Side-chain swaps in a minibinder against UPF0102 protein AL1_13060

Our target is UPF0102 protein AL1_13060, from Rikenellaceae.

Target sequence: MTAAAETGRAGERAATEYLRRAGYEICALNWRQGRYELDIVACREGVLHFVEVKTRRSGSLTPPEAAATQRKFRALSRAAACYLRTVGWEGEVQFDLAAAEAAADGSVRVELIENALEYNW

Starting binder: QSAEEEQAEREHRKGLAKAAKMKLDLEEAGGSPEELKALTETKEFKDNFAKLNPKMQKSFRPLWLGEQ

Backbone model:
Amino acid sequence: MTAAAETGRAGERAATEYLRRAGYEICALNWRQGRYELDIVACREGVLHFVEVKTRRSGSLTPPEAAATQRKFRALSRAAACYLRTVGWEGEVQFDLAAAEAAADGSVRVELIENALEYNW
Amino acid sequence: QSAEEEQAEREHRKGLAKAAKMKLDLEEAGGSPEELKALTETKEFKDNFAKLNPKMQKSFRPLWLGEQ
């Protein structure tokens, strides 16, 4: 297991815990079907949230520009559609970013940025 | 936040779900001009597309090869 893979897993665990503490019900973690992958699917107040987790070390440069974000959202929207079809969800959805920041001491902070990924279709 | 704003947000979130499903359908058809034409010319597809807000409609241009 690489250090980057361990950091990514820590970010996903922290994001999951953040969502649970904020009152979300976790519907799926690391959901996969064929080529489609979803980090976290969570529900709160009748809205299904597709949450992408991005983990970085404290002090790193910001993520790549909107083009990289747009490519990620396009893949996320199709994976979400596959999930919605599979579970038969007819209601509201939202596409959020969980920004996880890993500190040198091993702690991870999470910021949930709602709707961060919807405008890059 | 007003009741009108909350309703608009709900309709937007429903629109996101619909748009995602339509894009998946187009992707599944996109390797076949015949399947793409058959999908986009249905009344159901046209009706659903017309209900999307203009920003979402514009996002379909690359997938639809400019067809409207």

Every structure and binding change here is a computational prediction, not an experimental observation.

Step 1. We begin in the binder's first helix, swapping alanine 20 to tryptophan. The alanine just grazes the target's Ser77, Ala81 and Trp121. The variant ranks far worse than the starting design, which remains our baseline, the best design so far. No reliable complex emerges, probably because the bulky ring cannot fit where a methyl group sits.

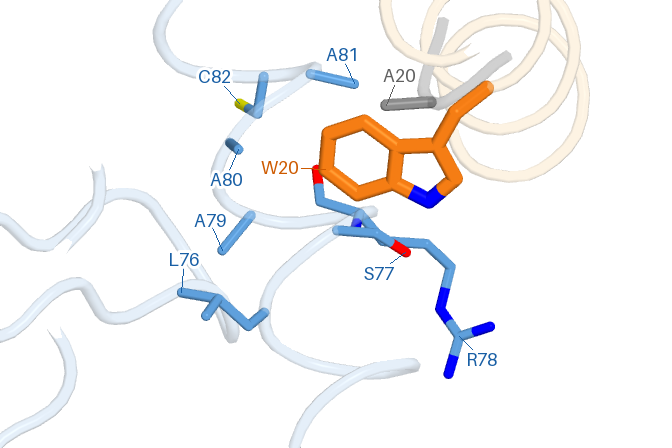
Alanine 20 to tryptophan, overlaid on the earlier pose near target Ser77 and Ala81, with the old side chain gray, the new one orange and target residues blue. These views use one predicted model apiece and draw its polar contacts as dashes; some don't hold up in repeat predictions, and the text doesn't count them.

Step 2. Next door, we swap alanine 19 to leucine, where the alanine rests against the target's Trp121. This is predicted to boost binding and becomes the baseline. The leucine finds no lasting partner, and binder His12 stops packing against target Glu118, so the contacts do not explain the gain.

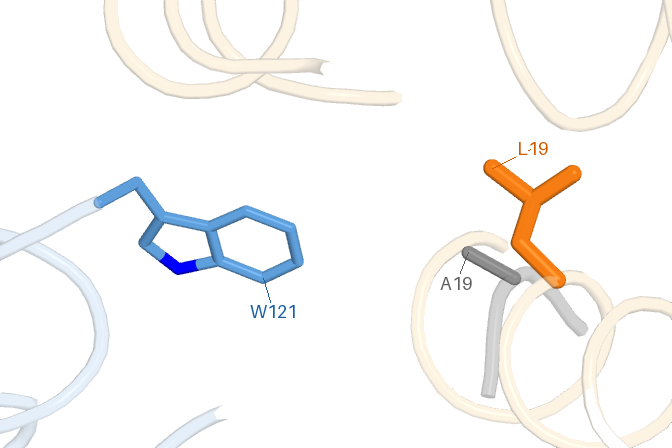
Alanine 19 to leucine, beside target Trp121.

Step 3. Two first-helix swaps come together: lysine 14 to arginine and alanine 17 to glycine. The lysine lies against the target's Glu92, the alanine against its Val93. The pair ranks better, and we keep both. Arg14 forms a salt bridge with Glu92, while Gly17 only brushes target Leu84 and Val93. Either the charge pairing or the extra room could be helping.

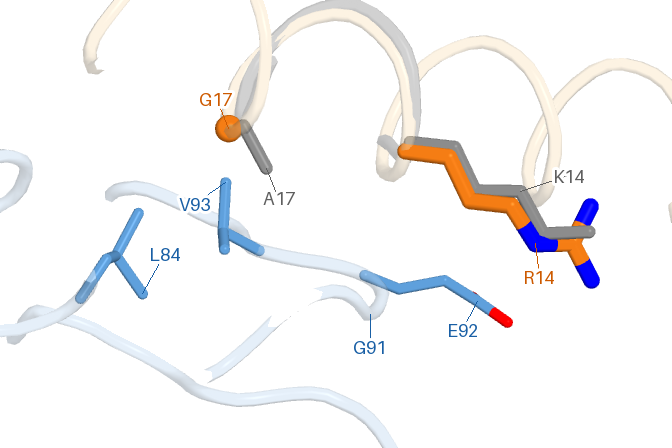
Lysine 14 to arginine and alanine 17 to glycine, with target Leu84, Glu92 and Val93.

Step 4. Now we take glycine 17 to methionine, at that light contact with the target's Leu84 and Val93. Predicted binding diminishes sharply, so glycine stays. The binder cannot be placed with confidence, which suggests that the helix runs too close to the target here for a long side chain.

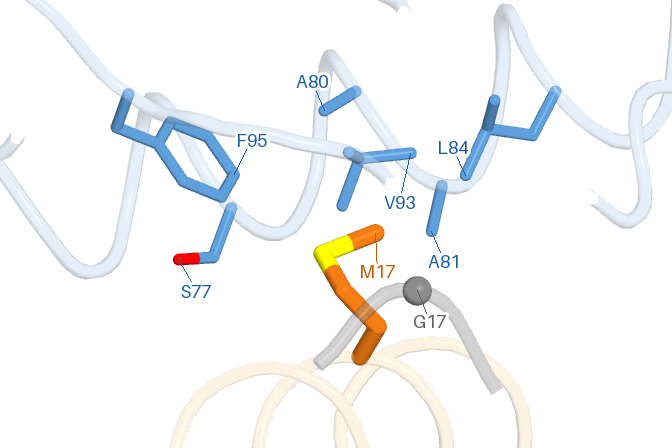
Glycine 17 to methionine, among target Leu84, Val93 and Phe95.

Step 5. Farther along the helix, we swap aspartate 25 to asparagine. The aspartate makes a salt bridge with the target's Arg85. The design ranks better and is our new baseline. The neutral amide hydrogen-bonds to Arg85, and binder Lys21 now packs against that arginine too. With binder Glu28 already pairing with it, a second negative charge may be unnecessary.

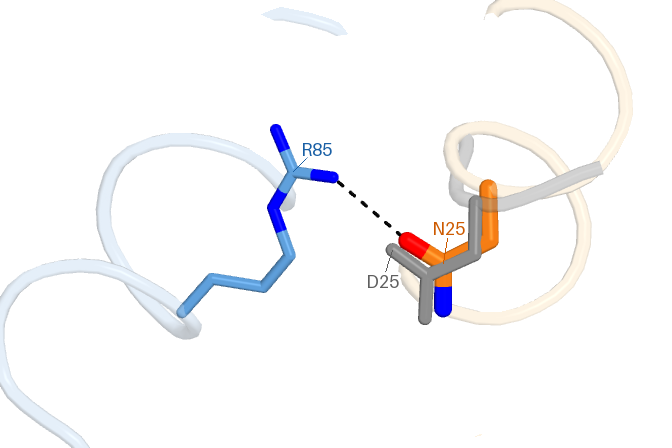
Aspartate 25 to asparagine, facing target Arg85.

Step 6. We combine alanine 20 to valine, glutamate 28 to proline, methionine 56 to glutamine and leucine 63 to isoleucine. Ala20 skims the target, and Glu28 pairs with its Arg85. In the binder's fourth helix, Met56 meets target Phe73, Glu118 and Trp121, while Leu63 meets Asn120 and Trp121. The set ranks far worse and is dropped. There is no dependable binding arrangement. A helix-breaking proline and crowding at position 20 are plausible causes, though neither is isolated.

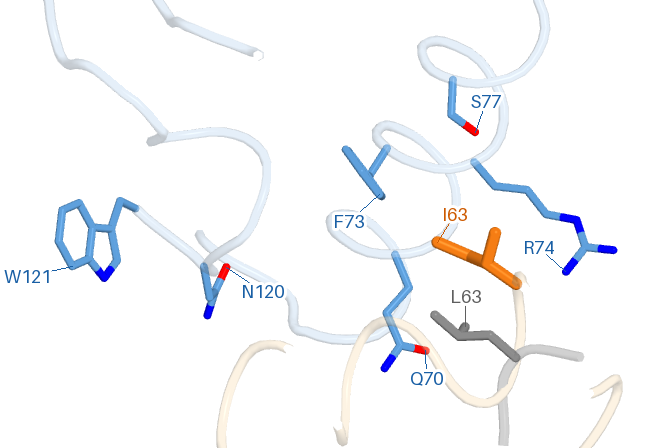
Leucine 63 to isoleucine, near target Phe73, Asn120 and Trp121.

Step 7. Here the swaps are histidine 12 to methionine and proline 62 to lysine. The histidine, in the first helix, hydrogen-bonds to target Glu118; the proline, in the fourth, has no regular partner. Together they are predicted to diminish binding, and the baseline holds. Met12 merely grazes target Asn115. Binder Lys62 and Leu63 reach target Gln70, but Leu63 leaves Asn120, and binder Trp64 leaves Trp121. The missing hydrogen bond may be part of the cost.

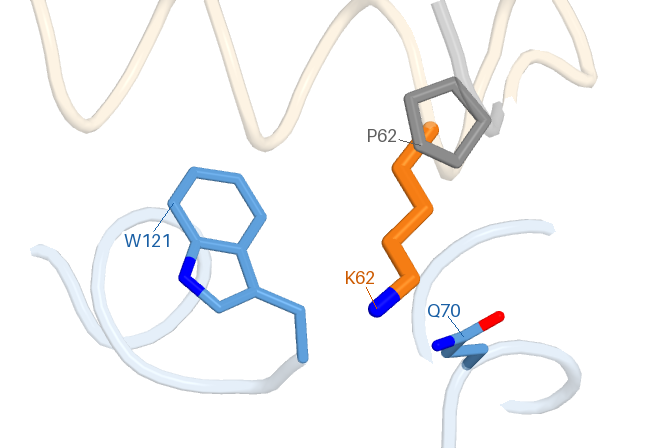
Proline 62 to lysine near target Gln70 and Trp121, with the old binder overlaid on the new pose.

Step 8. We swap arginine 13 to isoleucine and asparagine 25 to glutamate. From the first helix, the arginine lies across the target's Val47, Glu92, Val93 and Gln94, with a salt bridge to Glu92 and a backbone hydrogen bond to Val93. The asparagine bonds to target Arg85. This ranks far worse, and we keep neither. No trustworthy complex is available to inspect, but a short, branched hydrophobe seems unlikely to replace arginine's reach and charge.

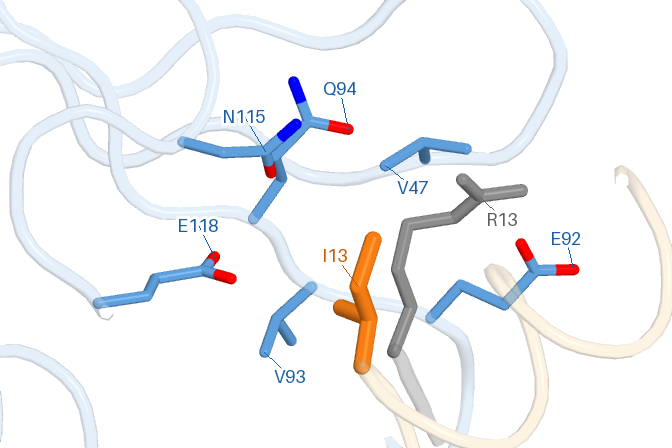
Arginine 13 to isoleucine, overlaid on the earlier pose by target Val47, Glu92, Val93 and Gln94.

Step 9. In the fourth helix, we pair proline 62 to lysine with leucine 63 to glutamate. Of the old residues, only the leucine consistently touches the target, at Asn120 and Trp121. Predicted binding gets a boost, and both swaps carry forward. Lys62 makes no lasting contact, while Glu63 keeps Asn120 and forms a salt bridge with target Arg74. Binder Lys55, Met56 and Ser59 gain hydrogen bonds to the target's C-terminal end, so the helix may be better seated.

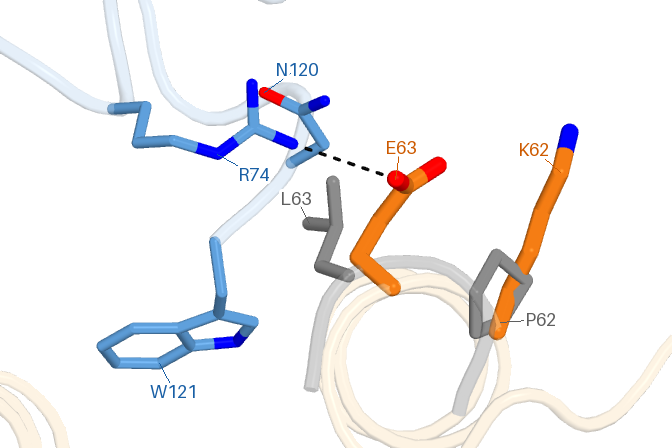
Proline 62 to lysine and leucine 63 to glutamate, with target Arg74, Asn120 and Trp121.

Step 10. We turn to the second helix and swap glutamate 35 to aspartate, at a site clear of the target. The ranking is essentially unchanged, so the baseline stands. Binder Glu63 loses its packing on target Asn120, but the aspartate itself touches no target residue, and shortening this acid presumably matters little.

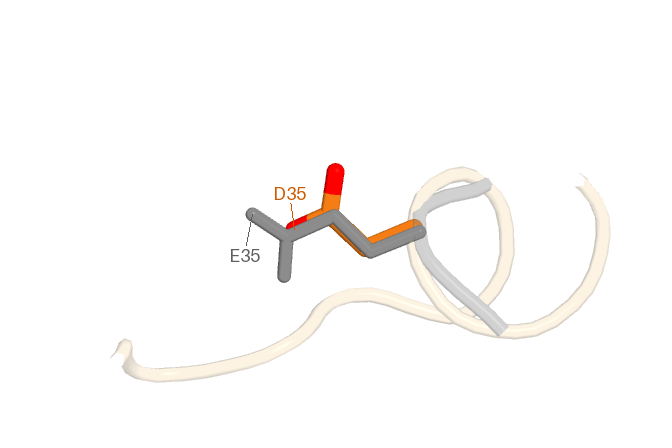
Glutamate 35 to aspartate, with no target residue near enough to draw.

Step 11. This step takes arginine 13 to asparagine, lysine 21 to leucine, leucine 24 to tryptophan and phenylalanine 60 to leucine. Arg13 holds its network around target Glu92. Lys21 lies along target Ala81, Leu84 and Arg85, bonding to the Trp89 backbone and pairing with Glu90. Leu24 covers target Ala81, Cys82 and Arg85, and Phe60 meets Trp121. The combination is predicted to diminish binding greatly and is discarded. All the new residues touch the target, and Trp24 even adds its Tyr36 and Arg78. But positions 13 and 21 lose their salt bridges, and binder His12 its hydrogen bond, which may outweigh the added packing.

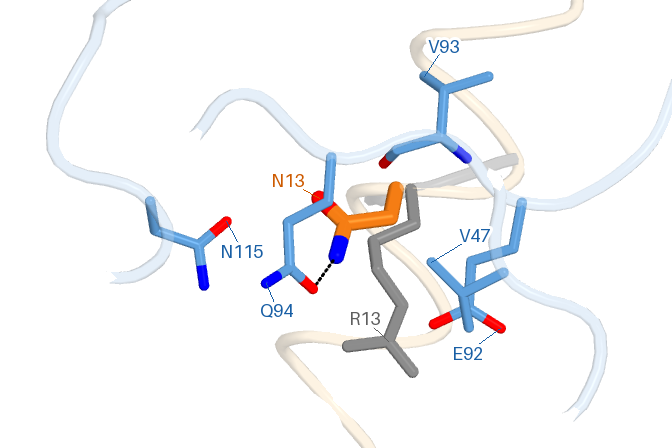
Arginine 13 to asparagine, with target Val47, Glu92, Val93 and Gln94.

Step 12. Now histidine 12 to methionine comes alone, at the hydrogen bond to target Glu118. It ranks far worse, and histidine stays. Methionine scarcely reaches Glu118, and the fourth-helix hydrogen bonds gained in step 9 disappear. A polar contact here seems to help position both helices against the target's C-terminal end.

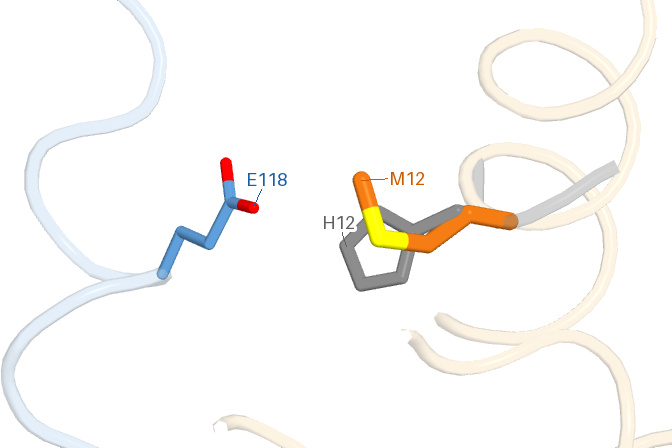
Histidine 12 to methionine, opposite target Glu118.

Step 13. We swap lysine 23 to leucine and, in a loop, leucine 52 to proline. The lysine packs against target Trp121 and bonds to its backbone, but sits near the like charge of target Arg78; Leu52 only brushes Trp121. Predicted binding diminishes steeply, leaving the baseline in place. Leu23 still meets Trp121, Pro52 has no stable partner, and the binder shifts, losing contacts with target Glu90 and Glu118. The lost lysine bond or a stiffened loop could be responsible.

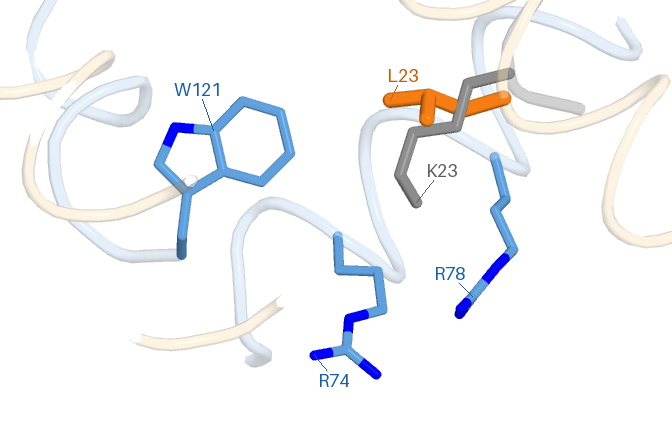
Lysine 23 to leucine, near target Arg74, Arg78 and Trp121.

Step 14. Next come glutamate 6 to lysine, lysine 23 to threonine, lysine 46 to glutamine and glutamate 63 to leucine. Glu6 and Lys46, in the first and third helices, have no regular target partners. Lys23 sits by target Arg78 and Trp121, and Glu63 pairs with Arg74. The design ranks better, and the whole set enters the baseline. Among the new residues, only the restored Leu63 engages the target, now against Phe73, Arg74, Ser77, Leu117 and Trp121, with its backbone bonded to Arg78. Binder Leu24 and Glu27 also gain packing on Arg78. Burying the leucine and relieving charge repulsion may both contribute, but we cannot separate them.

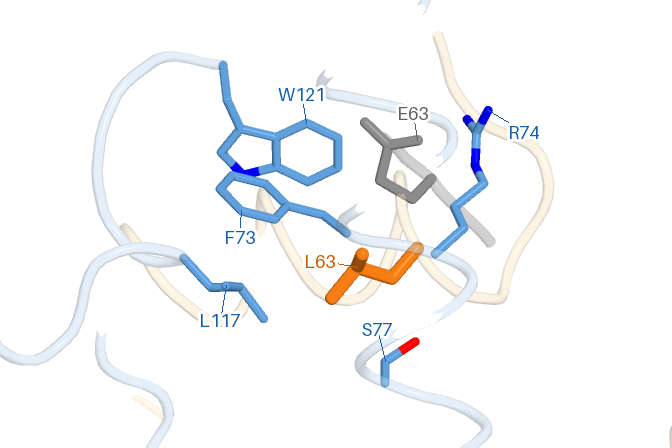
Glutamate 63 to leucine among target Phe73, Arg74, Leu117 and Trp121, with the old binder overlaid on the new pose.

Step 15. We try leucine 16 to valine, glutamate 28 to leucine, methionine 56 to valine and lysine 62 to glutamate. Leu16 touches target Val93 and Phe95, Glu28 bonds to Tyr36 and Arg85, Met56 meets Leu117 and Glu118, and Lys62 now engages Arg74 and Trp121. The result ranks worse and is set aside. Both valines still contact the target, but Leu28 only grazes Tyr36, Glu62 disengages, and the binder shifts. Lost polar contacts are a plausible cause.

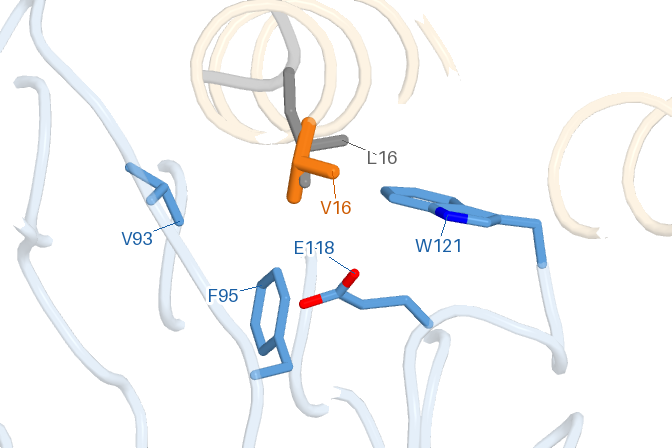
Leucine 16 to valine, beside target Val93 and Phe95.

Step 16. Here we join arginine 13 to phenylalanine with leucine 16 to valine. Between them, the old residues cover the target's Val47, Glu92, Val93 and Phe95. The pair is predicted to diminish binding severely, so the baseline remains. Val16 retains leucine's partners and adds target Trp121. Phe13 keeps the backbone bond to Val93 but loses Val47 and the Glu92 salt bridge, hinting that a ring cannot substitute for that charge.

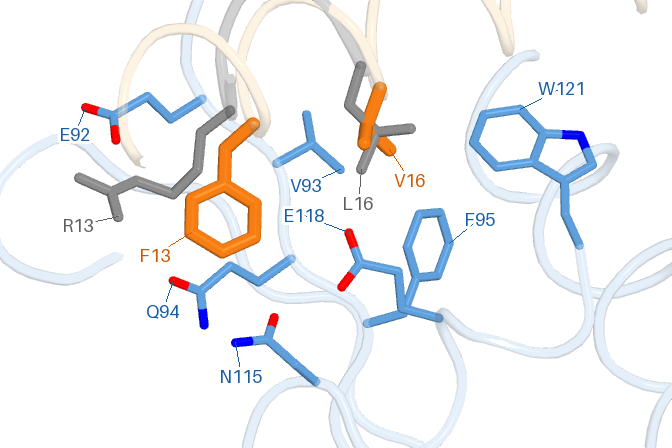
Arginine 13 to phenylalanine and leucine 16 to valine, with target Glu92, Val93, Phe95 and Trp121.

Step 17. We swap lysine 37 to glutamate and tryptophan 64 to methionine. The second-helix lysine has no lasting target contact, while the fourth-helix tryptophan spreads over the target's Ser77, Arg78 and Ala81. This ranks far worse, and neither is kept. Met64 reaches target Arg74 and Ser77 but gives up Arg78 and Ala81. The broad ring probably covers this helix better, though the charge reversal could also matter.

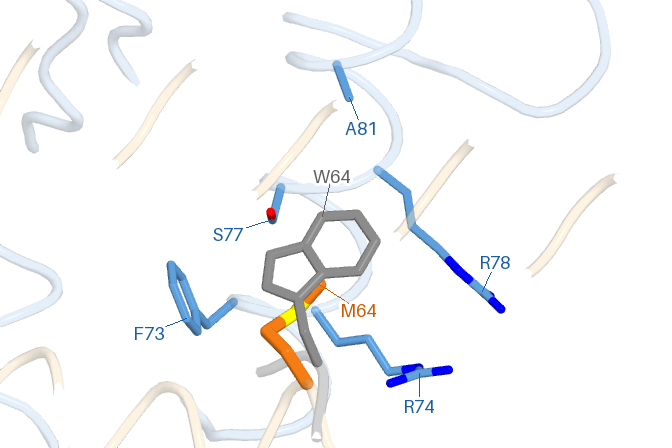
Tryptophan 64 to methionine, against target Arg74, Ser77, Arg78 and Ala81.

The best design is therefore the baseline from step 14, which ranks far better than the start and has a confidently predicted interface. It carries Lys6, Arg14, Gly17, Leu19, Thr23, Asn25, Gln46 and Lys62 as its changes.

Final binder: QSAEEKQAEREHRRGLGKLAKMTLNLEEAGGSPEELKALTETKEFQDNFAKLNPKMQKSFRKLWLGEQ

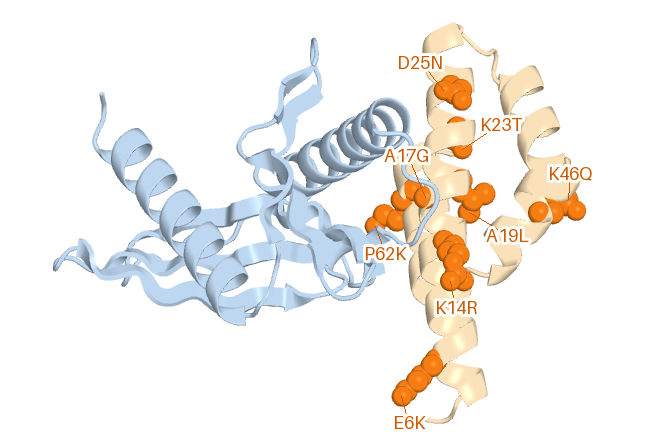
The final complex, with the target pale blue, the binder pale orange and side chains that differ from the start as orange spheres.

So what does this target want? Along the binder's first helix, the predictions favor well-placed polar groups: histidine at 12 for target Glu118, arginines at 13 and 14 for Glu92, and lysine at 21 for Glu90 and the Trp89 backbone. Facing the target's Arg78 and Arg85, they favor glutamates at 27 and 28 and a neutral amide at 25. Leucines at 16 and 24 supply hydrophobic packing, while 17 and 20 stay very small.

On the fourth helix, the favored design lays Met56, Leu63 and Trp64 against the target's C-terminal end and its helix from Phe73 to Ala81, with binder Lys62 adding hydrogen bonds. Position 63 depends on context, since glutamate and leucine each appear in an improvement.

The clearest predicted liabilities, from single swaps, are bulk at 17 or 20 and loss of the hydrogen bond at 12. Combined swaps argue, less directly, against replacing Arg13 or Trp64 and against introducing prolines near the interface.